Side-chain swaps in a nanobody against a YCII-related protein

The target was a YCII-related domain-containing protein from the Terrabacteria group.

Target sequence: MLFMLIVKASKNSESGNFPDVNLIEAMNKYNENLINSGVRIMAKGLKPSSNGIRISYLKPGEKPVVTEGPFEEIQELIAGFIVIDVKSREEAIKWAMEMPDPQGYGEGQIELREFF

Starting nanobody, numbered sequentially along the chain: QVQLQESGGGLVQPGSSLRLSCAASGFTFSEEDMHWVRQAPGKGPEWVSSINPKGTSINYATSVKGRFSISRDNPSKTLYLQMNSLRPEDSAVYYCAAGSLYFSPVGFSDYDYRGQGTQVTVSS

A model of the two together, with the target as the first chain:
């Protein structure tokens, strides 16, 4: 079963500032555990939304509107993701719960979503 | 095509210094987080250091902090690692990588890292 662990953005990730070294090392260990367990398919970080564009379909039949970042609703933005292949939804939740706070100090949010 | 080519490794004695270089092409170097990762024989990859595009955010692994210095020259698309006070435990193949620190730095399979690496051997 394929799931995506979606890591939401923070002010630090949107400004290009690195997290504390303890968080970096904790996330490295978490990723090693995923790899050694054979469940990690892919992991990617995204650039800040200042490098992004939105293409919005605001009216039927009209050309979409292109908006350049940065975007303001930071907690709705994605900083990165991990794709896992697990035996059950319960296993996916277990891995999600084991992730360190990916933005640090109670600022992080992850969203667990299943692939079709 | 993203290409990363490491150089500057060698055989040195403990306490020596080396400067590693990484020549980059095939992507917008000035917009990427850049990293050094090392791998000793029979061990998994170990994150060493990272630098953001502007050089305003820099981190080091606890094992190298105070001895190693990362830098970048965006006009020449080159990443550097100055390694001082080298120890036998620093012996590894050193690789440069591009990508987000949050999810990528430990996995060679995470694709932003294609070089052969450069061997650093510290022995008496």
């Amino acid at each position: 079963m394929l799931f995506m662990l979606i890591v939401k953005a923070s002010k630090n990730s949107e400004s290009g500032n690195f997290p504390d070294v303890n968080l970096i090392e904790a996330m490295n260990k978490y990723n090693e555990n995923l790899i050694n367990s054979g469940v990690r398919i892919m992991a990617k970080g995204l650039k800040p939304s200042s490098n992004g564009i939105r293409i919005s379909y605001l009216k039927p039949g009209e050309k979409p509107v292109v908006t350049e970042g940065p975007f303001e609703e930071i907690q709705e933005l994605i900083a990165g993701f991990i794709v896992i292949d697990v035996k059950s939804r319960e296993e996916a939740i277990k891995w999600a719960m084991e992730m360190p706070d990916p933005q640090g100090y109670g600022e992080g949010q992850i969203e667990l979503r299943e692939f079709f | 095509q993203v290409q990363l080519q490491e150089s500057g490794g060698g055989l040195v004695q403990p306490g020596s210094s080396l400067r590693l270089s990484c020549a980059a092409s095939g992507f917008t170097f000035s917009e990427e987080d850049m990293h050094w990762v090392r791998q000793a024989p029979g061990k998994g990859p170990e994150w060493v250091s990272s630098i953001n595009p502007k050089g305003t955010s820099i981190n080091y692994a606890t094992s190298v902090k105070g001895r190693f210095s990362i830098s970048r020259d965006n006009p020449s698309k080159t990443l550097y690692l100055q390694m001082n006070s080298l120890r036998p435990e620093d012996s590894a193949v050193y690789y440069c990588a591009a990508g987000s620190l949050y999810f990528s730095p430990v996995g060679f399979s995470d694709y932003d890292y294609r070089g052969q690496g450069t061997q650093v051997t510290v022995s008496s």

Every structure and every effect on binding described here was predicted by computation, and none was measured.

1. The first swap put aspartate in place of the binder's Glu32, a CDR1 residue that formed a salt bridge with target Lys47. With aspartate included, the binder was predicted to outbind the starting design, and it became the baseline. The shorter side chain only grazed Lys47, and framework Trp47 lost contact with target Val21, so the contacts did not explain the gain.

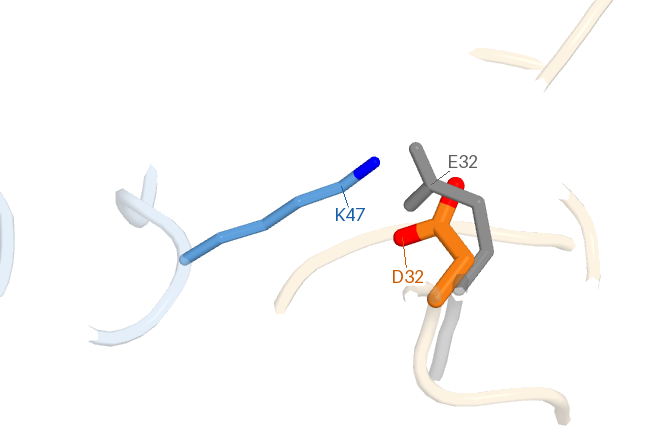
Aspartate in place of Glu32 near target Lys47, with the old side chain gray, the new one orange and the target's residues blue. Each close-up shows one of several predicted models, with close polar atoms joined by dashes; the text follows the consensus of the predictions, so the two can differ.

2. In CDR3, tyrosine went in place of Phe103 and glycine in place of Ser104. Phe103 had rested on target strand residues Val7, Lys44, Gly45, Gly80 and Ile82, while Ser104 had no lasting partner. The binder bearing both was predicted to engage the target less tightly than the baseline and was dropped. Tyr103 lay elsewhere, against target Asn12, Ser13, Pro19, Leu23 and Gln103, and hydrogen bonds from CDR1 and CDR2 disappeared. Glycine may have let the loop rearrange.

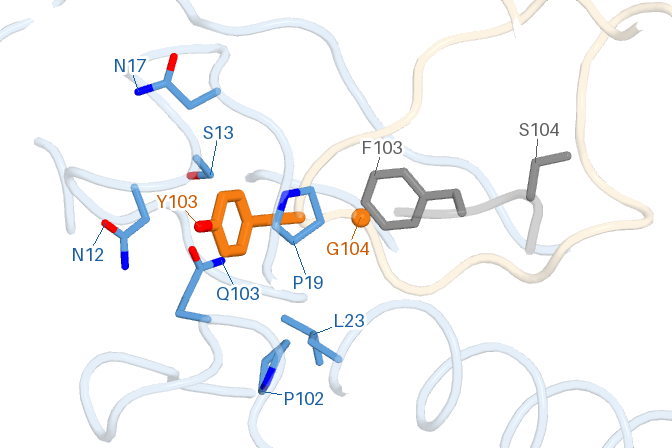
Tyrosine in place of Phe103 and glycine in place of Ser104 near target Ser13, Pro19 and Gln103, with the old binder laid onto the new pose.

3. This step put asparagine in place of Tyr102, which touched target Pro19 and hydrogen-bonded to the target's Pro102 backbone, and leucine in place of Phe103, the ring on the target's strands. For this variant, predicted binding deteriorated, and the baseline stayed. Asn102 made only faint contacts, and Leu103 left the strands for target Phe18. Removing both rings probably left that surface poorly filled.

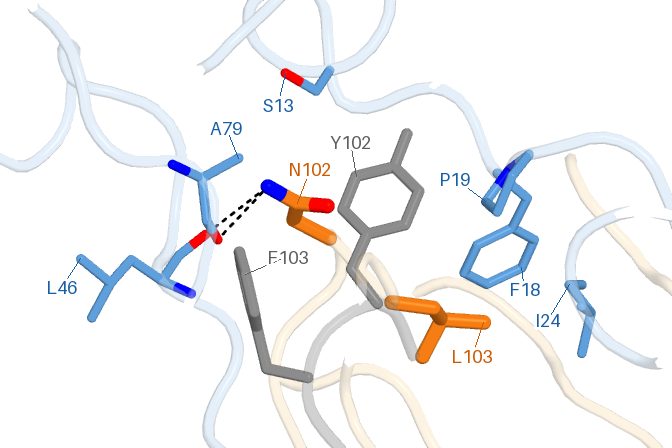
Asparagine in place of Tyr102 and leucine in place of Phe103 near target Ser13, Phe18 and Pro19, with the old binder laid onto the new pose.

4. Tryptophan went in place of Asn59, a CDR2 residue hydrogen-bonded to the backbone of target Pro19. With tryptophan present, the binder was expected to fall far short of the baseline and was set aside. Trp59 leaned on target Phe18, the pose shifted, and binder Asp33 and Asn52 lost contacts with the same target loop. The large ring probably could not fit where the small amide had bonded.

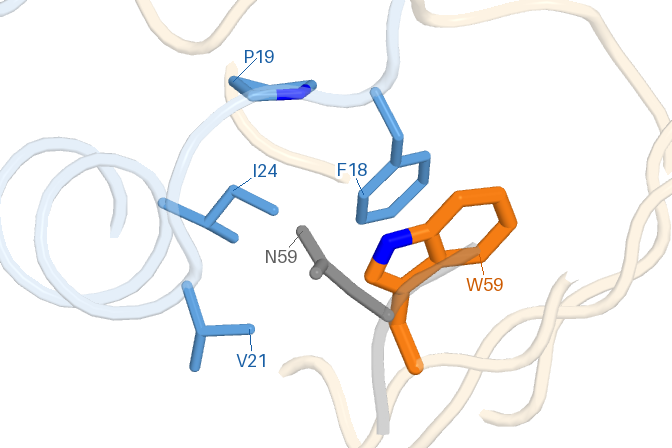
Tryptophan in place of Asn59, with target Phe18, Pro19, Val21 and Ile24.

5. Aspartate went in place of CDR1's Glu31, which hydrogen-bonded to target Asn51, and arginine in place of CDR3's Gly107, which had no consistent contact. The binder bearing this pair was predicted to engage the target more tightly and became the baseline. Asp31 kept the bond and also met target Lys47, Arg107 lay against target Ile35, and framework Trp47 regained target Val21. Either an acid beside the lysine or a longer reach to the helix could have helped.

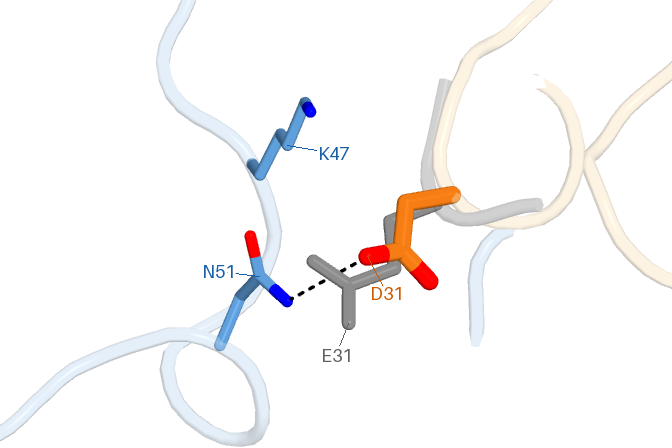
Aspartate in place of Glu31, with target Lys47 and Asn51.

6. The swaps were aspartate in place of Asn52 in CDR2 and glutamate in place of Asp110 in CDR3. Asn52 had touched target Phe18 and hydrogen-bonded to the backbone of target Gly16, while Asp110 had formed a salt bridge with target Arg40. Modelled binding deteriorated sharply for this variant, and neither swap was kept. Asp52 still touched Phe18, but the bond and the bridge were gone. Aspartate lacks the amide's hydrogen-bond donor, and glutamate may have been too long despite its matching charge.

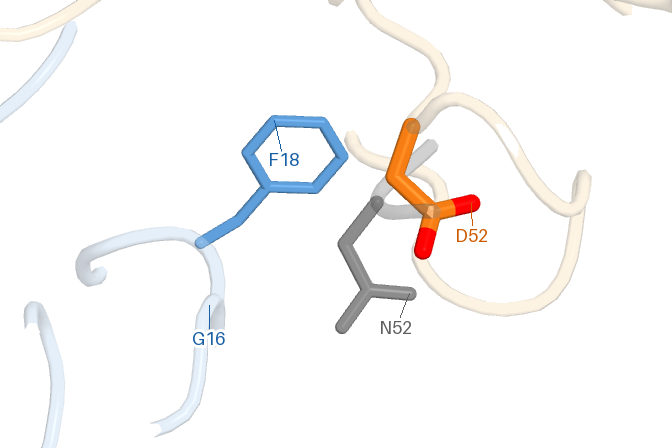
Aspartate in place of Asn52, with target Gly16 and Phe18.

7. Serine went in place of both Asp31 and Asp110, and arginine in place of CDR3's Leu101. On the target, Asp31 had contacted Lys47 and Asn51, Asp110 had paired with Arg40, and Leu101 had touched Phe18 and Ile24. With all three included, the binder was predicted to underperform the baseline, which stood. Ser31 hydrogen-bonded to Lys47 and Arg101 to the target backbone at Gly16 and Asn17, but Ser110 scarcely reached Arg40. The new bonds perhaps failed to repay the lost salt bridge and nonpolar packing.

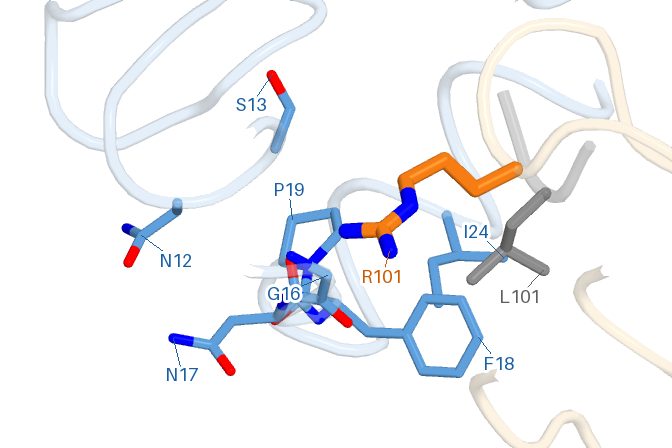
Arginine in place of Leu101, with target Gly16, Asn17, Phe18 and Ile24.

8. The binder received phenylalanine in place of Asp33, tyrosine in place of Asn52 and tryptophan in place of Ile58. All had touched target Phe18, Ile58 only lightly, and Asn52 had also bonded to target Gly16. The binder bearing these rings was predicted to engage the target far less tightly than the baseline and was discarded. Phe33 and Tyr52 still met Phe18, and Tyr52 bonded to the target's Asp20 backbone, but the backbone bonds to Gly16 and Phe18 vanished. The added bulk probably disturbed the fit along this loop.

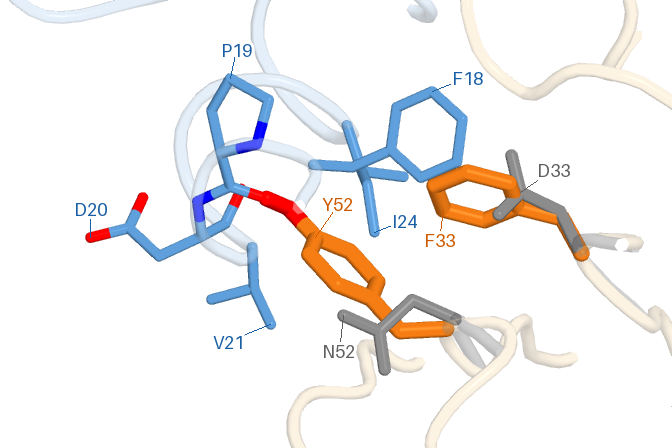
Tyrosine in place of Asn52 and phenylalanine in place of Asp33 near target Phe18 and Asp20, with the old binder laid onto the new pose.

9. Aspartate went in place of CDR2's Ser57, which touched target Asn17 and Phe18 and bonded to the latter's backbone, and proline in place of Asp110, the partner of target Arg40. For this variant, computed binding deteriorated greatly, leaving the baseline unchanged. No reliable pose emerged, so there were no contacts to explain the result, although proline could not have kept the salt bridge.

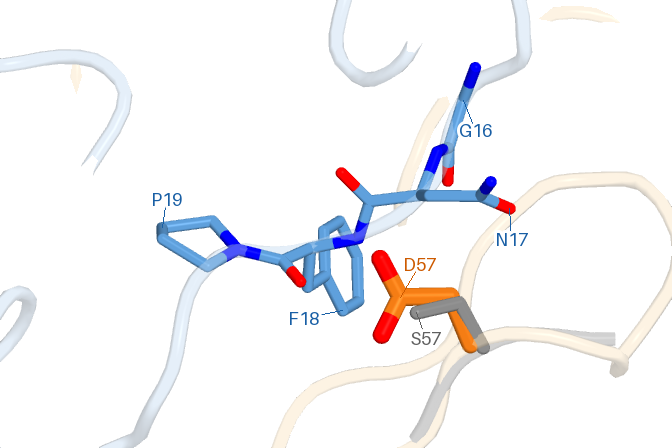
Aspartate in place of Ser57 near target Asn17 and Phe18, with the variant laid onto the earlier design's pose.

10. This step put glutamine in place of Asp31 and tyrosine in place of both Asp33 and Arg107. On the target, Asp31 had met Lys47 and Asn51, Asp33 had met Phe18, and Arg107 had met Ile35. With these swaps included, the binder was expected to trail the baseline and was not kept. Gln31 still bonded to Asn51, and the tyrosines added target Gly16 and Glu32. However, position 31 left Lys47, and binder Asp32 lost the salt bridge it made with that lysine in the baseline. A less acidic CDR1 may have suited Lys47 poorly.

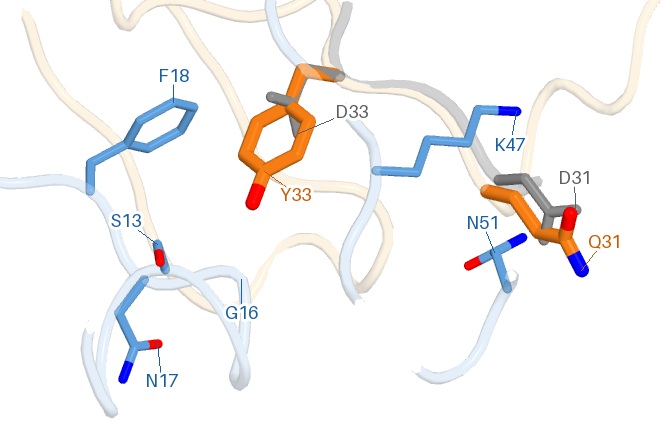
Tyrosine in place of Asp33 and glutamine in place of Asp31, with target Gly16, Phe18, Lys47 and Asn51.

11. Leucine went in place of Tyr102, which now touched target Ser13, Pro102 and Gln103 and hydrogen-bonded to the last. The binder bearing leucine was predicted to engage the target about as tightly as the baseline, so tyrosine stayed. Leu102 settled against target Pro19, Ile24 and Met27, and its backbone bonded to target Asn31. These mostly nonpolar contacts apparently made up for those lost.

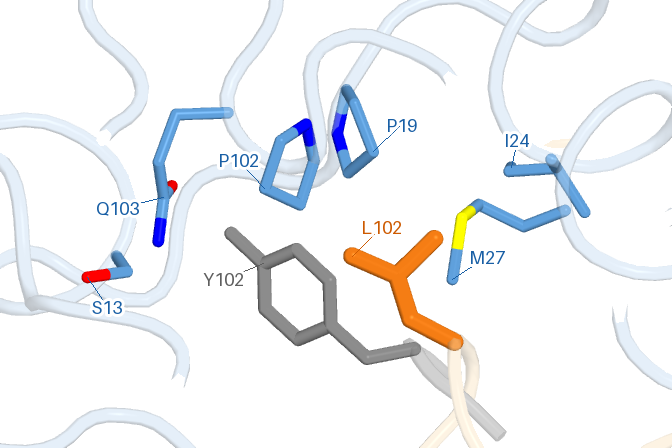
Leucine in place of Tyr102, with target Pro19, Ile24, Met27 and Gln103.

12. CDR3 received tyrosine in place of Phe103, serine in place of Pro105 and threonine in place of Val106. Phe103 had covered the target's strands at Ala43 to Gly45 and Gly80 to Ile82. On the target's helix, Pro105 had brushed Asn28, and Val106 had touched Asn31, Glu32 and Ile35. For this variant, predicted binding improved, and all three swaps entered the baseline. Tyr103 stayed on the strands, unlike in step 2, and hydrogen-bonded to target Gln103. Ser105 made only light contacts, while Thr106 bonded to Asn28 through both backbone and side chain. The added bonds plausibly helped, but no single swap could be credited.

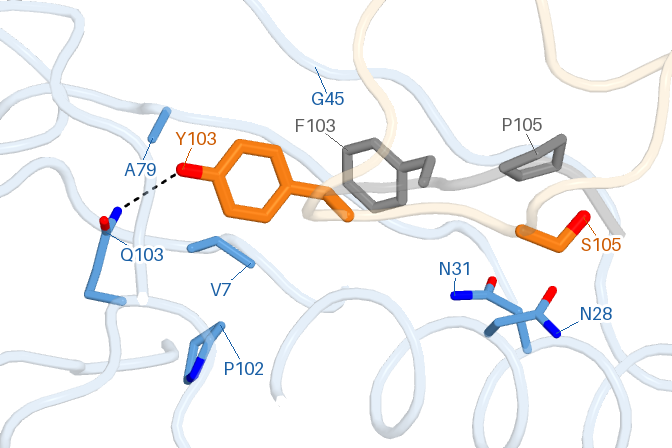
Tyrosine in place of Phe103 and serine in place of Pro105, with target Val7, Asn28, Gly45 and Gln103.

13. Histidine went in place of Tyr103, which lay against target Val7, Gly45, Ala79, Gly80 and Pro102 and bonded to target Gln103. With histidine included, the binder was predicted to underperform the baseline by a wide margin, and tyrosine was retained. His103 remained on the strands but lost Ala79, Pro102 and the Gln103 bond. The smaller, more polar ring probably filled the site less well.

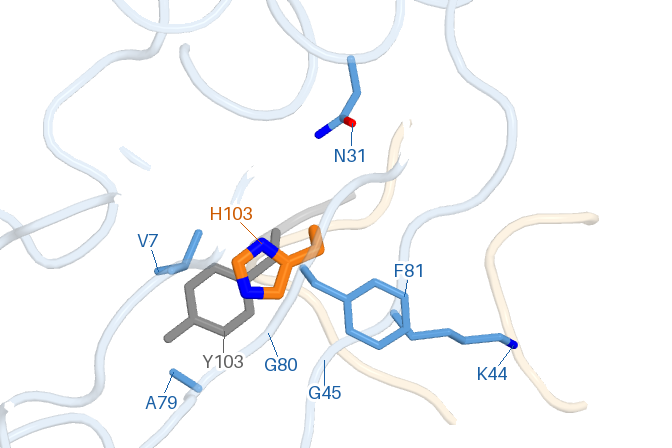
Histidine in place of Tyr103, with target Val7, Lys44, Gly45, Ala79 and Gly80.

14. Threonine went in place of Ser105, which skimmed target Asn28, Asn31, Glu32, Ile35 and Arg40. The binder bearing threonine was modelled as engaging the target less tightly than the baseline and was dropped. Thr105 pressed against Asn28, and neighbouring binder Thr106 lost a hydrogen bond to that residue. The extra methyl group may have disturbed the bond's geometry.

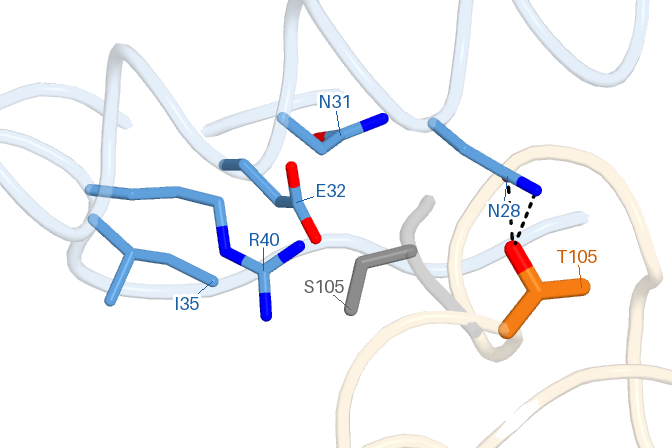
Threonine in place of Ser105, with target Asn28, Asn31 and Glu32.

15. The swaps were methionine in place of Ser104 and valine in place of Arg107. Ser104 had touched target Ala43 and bonded through its backbone to target Asn31, while Arg107 had lain on target Ile35 and formed a salt bridge with target Glu32. Predicted binding deteriorated steeply for this variant, and the baseline held. Met104 made only glancing contacts, Val107 kept just Ile35, and binder Tyr103 lost target Val7 and Ala79. Both the missing charge and a displaced loop could have contributed.

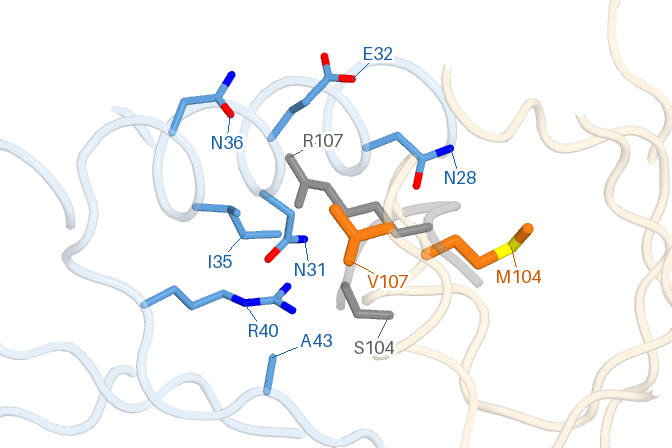
Methionine in place of Ser104 and valine in place of Arg107, with target Asn31, Glu32, Ile35 and Ala43.

16. Leucine went in place of Ser50, a CDR2 residue against target Phe18. With leucine included, the binder was expected to underperform the baseline, so serine stayed. Leu50 still touched Phe18, but binder Asn59 and Tyr102 no longer did, suggesting that the larger side chain crowded its neighbours off the ring.

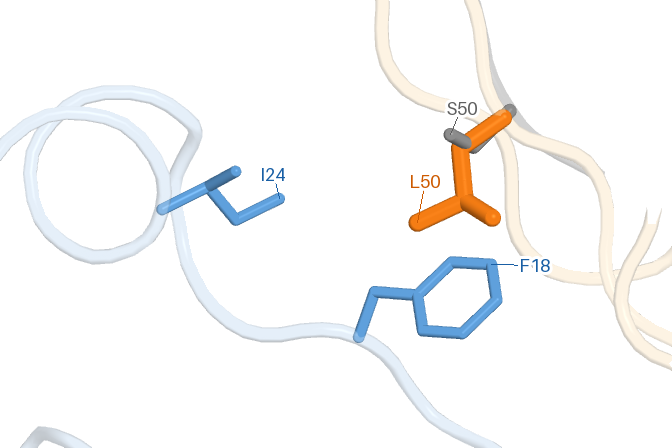
Leucine in place of Ser50, with target Phe18 and Ile24.

17. Tryptophan went in place of both Ser50 and Tyr103, and leucine in place of Asn59. On the target, Ser50 had touched Phe18, Asn59 had contacted Phe18, Val21 and the Pro19 backbone, and Tyr103 had reached from the strands to Gln103. The binder bearing all three was predicted to engage the target far less tightly than the baseline and was set aside. Trp103 covered the strands and bonded to the target's Lys44 backbone. Trp50 and Leu59 met Phe18, but binder Asp33 and Asn52 lost it, and the bonds to the Phe18 and Pro19 backbone broke. Crowding at this loop was a plausible cause.

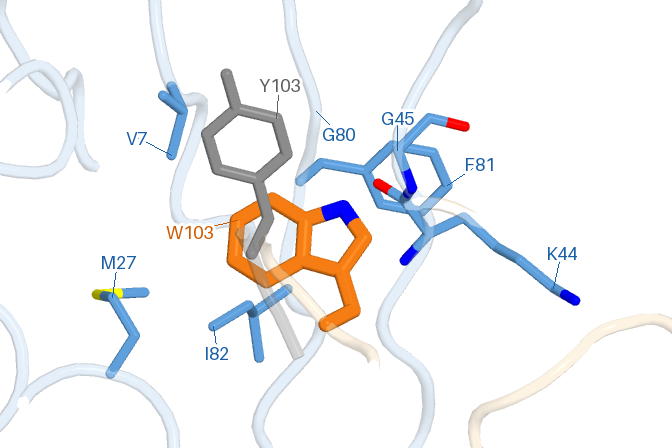
Tryptophan in place of Tyr103, with target Met27, Lys44, Gly45 and Ile82.

18. Aspartate went in place of Ser105, which lightly touched the target from Asn28 to Arg40. For the aspartate variant, computed binding deteriorated, and serine was kept. Asp105 only grazed target Ile35 and Arg40, forming no salt bridge, while the contacts of binder Tyr102 and Tyr103 shifted. As with threonine, a side chain larger than serine may have nudged the surrounding loop.

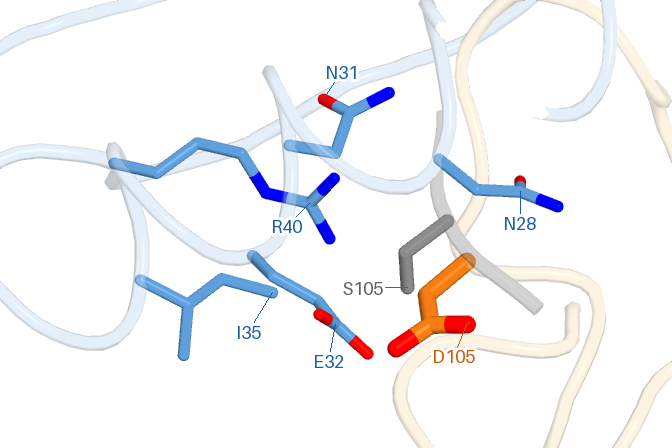
Aspartate in place of Ser105, with target Asn28, Glu32, Ile35 and Arg40.

The best design was the one from step 12, carrying Asp31, Asp32, Tyr103, Ser105, Thr106 and Arg107 from steps 1, 5 and 12. It was predicted to bind far better than the starting nanobody, and its interface was modelled with confidence.

Final sequence: QVQLQESGGGLVQPGSSLRLSCAASGFTFSDDDMHWVRQAPGKGPEWVSSINPKGTSINYATSVKGRFSISRDNPSKTLYLQMNSLRPEDSAVYYCAAGSLYYSSTRFSDYDYRGQGTQVTVSS

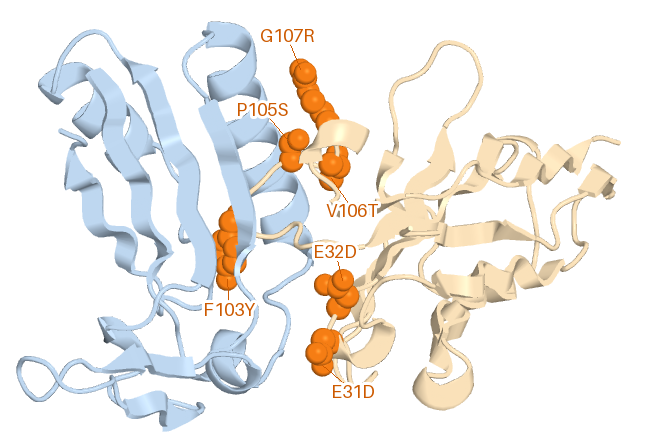
The whole final complex, with the target pale blue, the binder pale orange and the side chains that differ from the start as orange spheres.

Around the target's Phe18 loop, the predictions favored small polar side chains: binder Asp33, Ser50, Asn52, Ser57 and Asn59, with the last three hydrogen-bonded to the target backbone. On the strands around target Gly45 and Gly80, they favored an aromatic ring at binder position 103, where tyrosine far outdid histidine. Binder position 102 accepted either tyrosine or leucine. Along the target's helix, the favored arrangement had serines at binder positions 104 and 105, Thr106 bonded to target Asn28, and Arg107 against target Glu32 and Ile35. Short acids met the target's positive charges, with binder Asp31 and Asp32 at Lys47, Asp110 at Arg40 and the unvaried Asp112 at Lys44.

The predictions disfavored bulk around target Phe18, as well as threonine or aspartate at binder position 105. Every variant that replaced binder Asn52, Ser104, Arg107 or Asp110 also lost ground, although each carried other swaps. New contacts often failed to help when they came at the cost of existing backbone hydrogen bonds or salt bridges.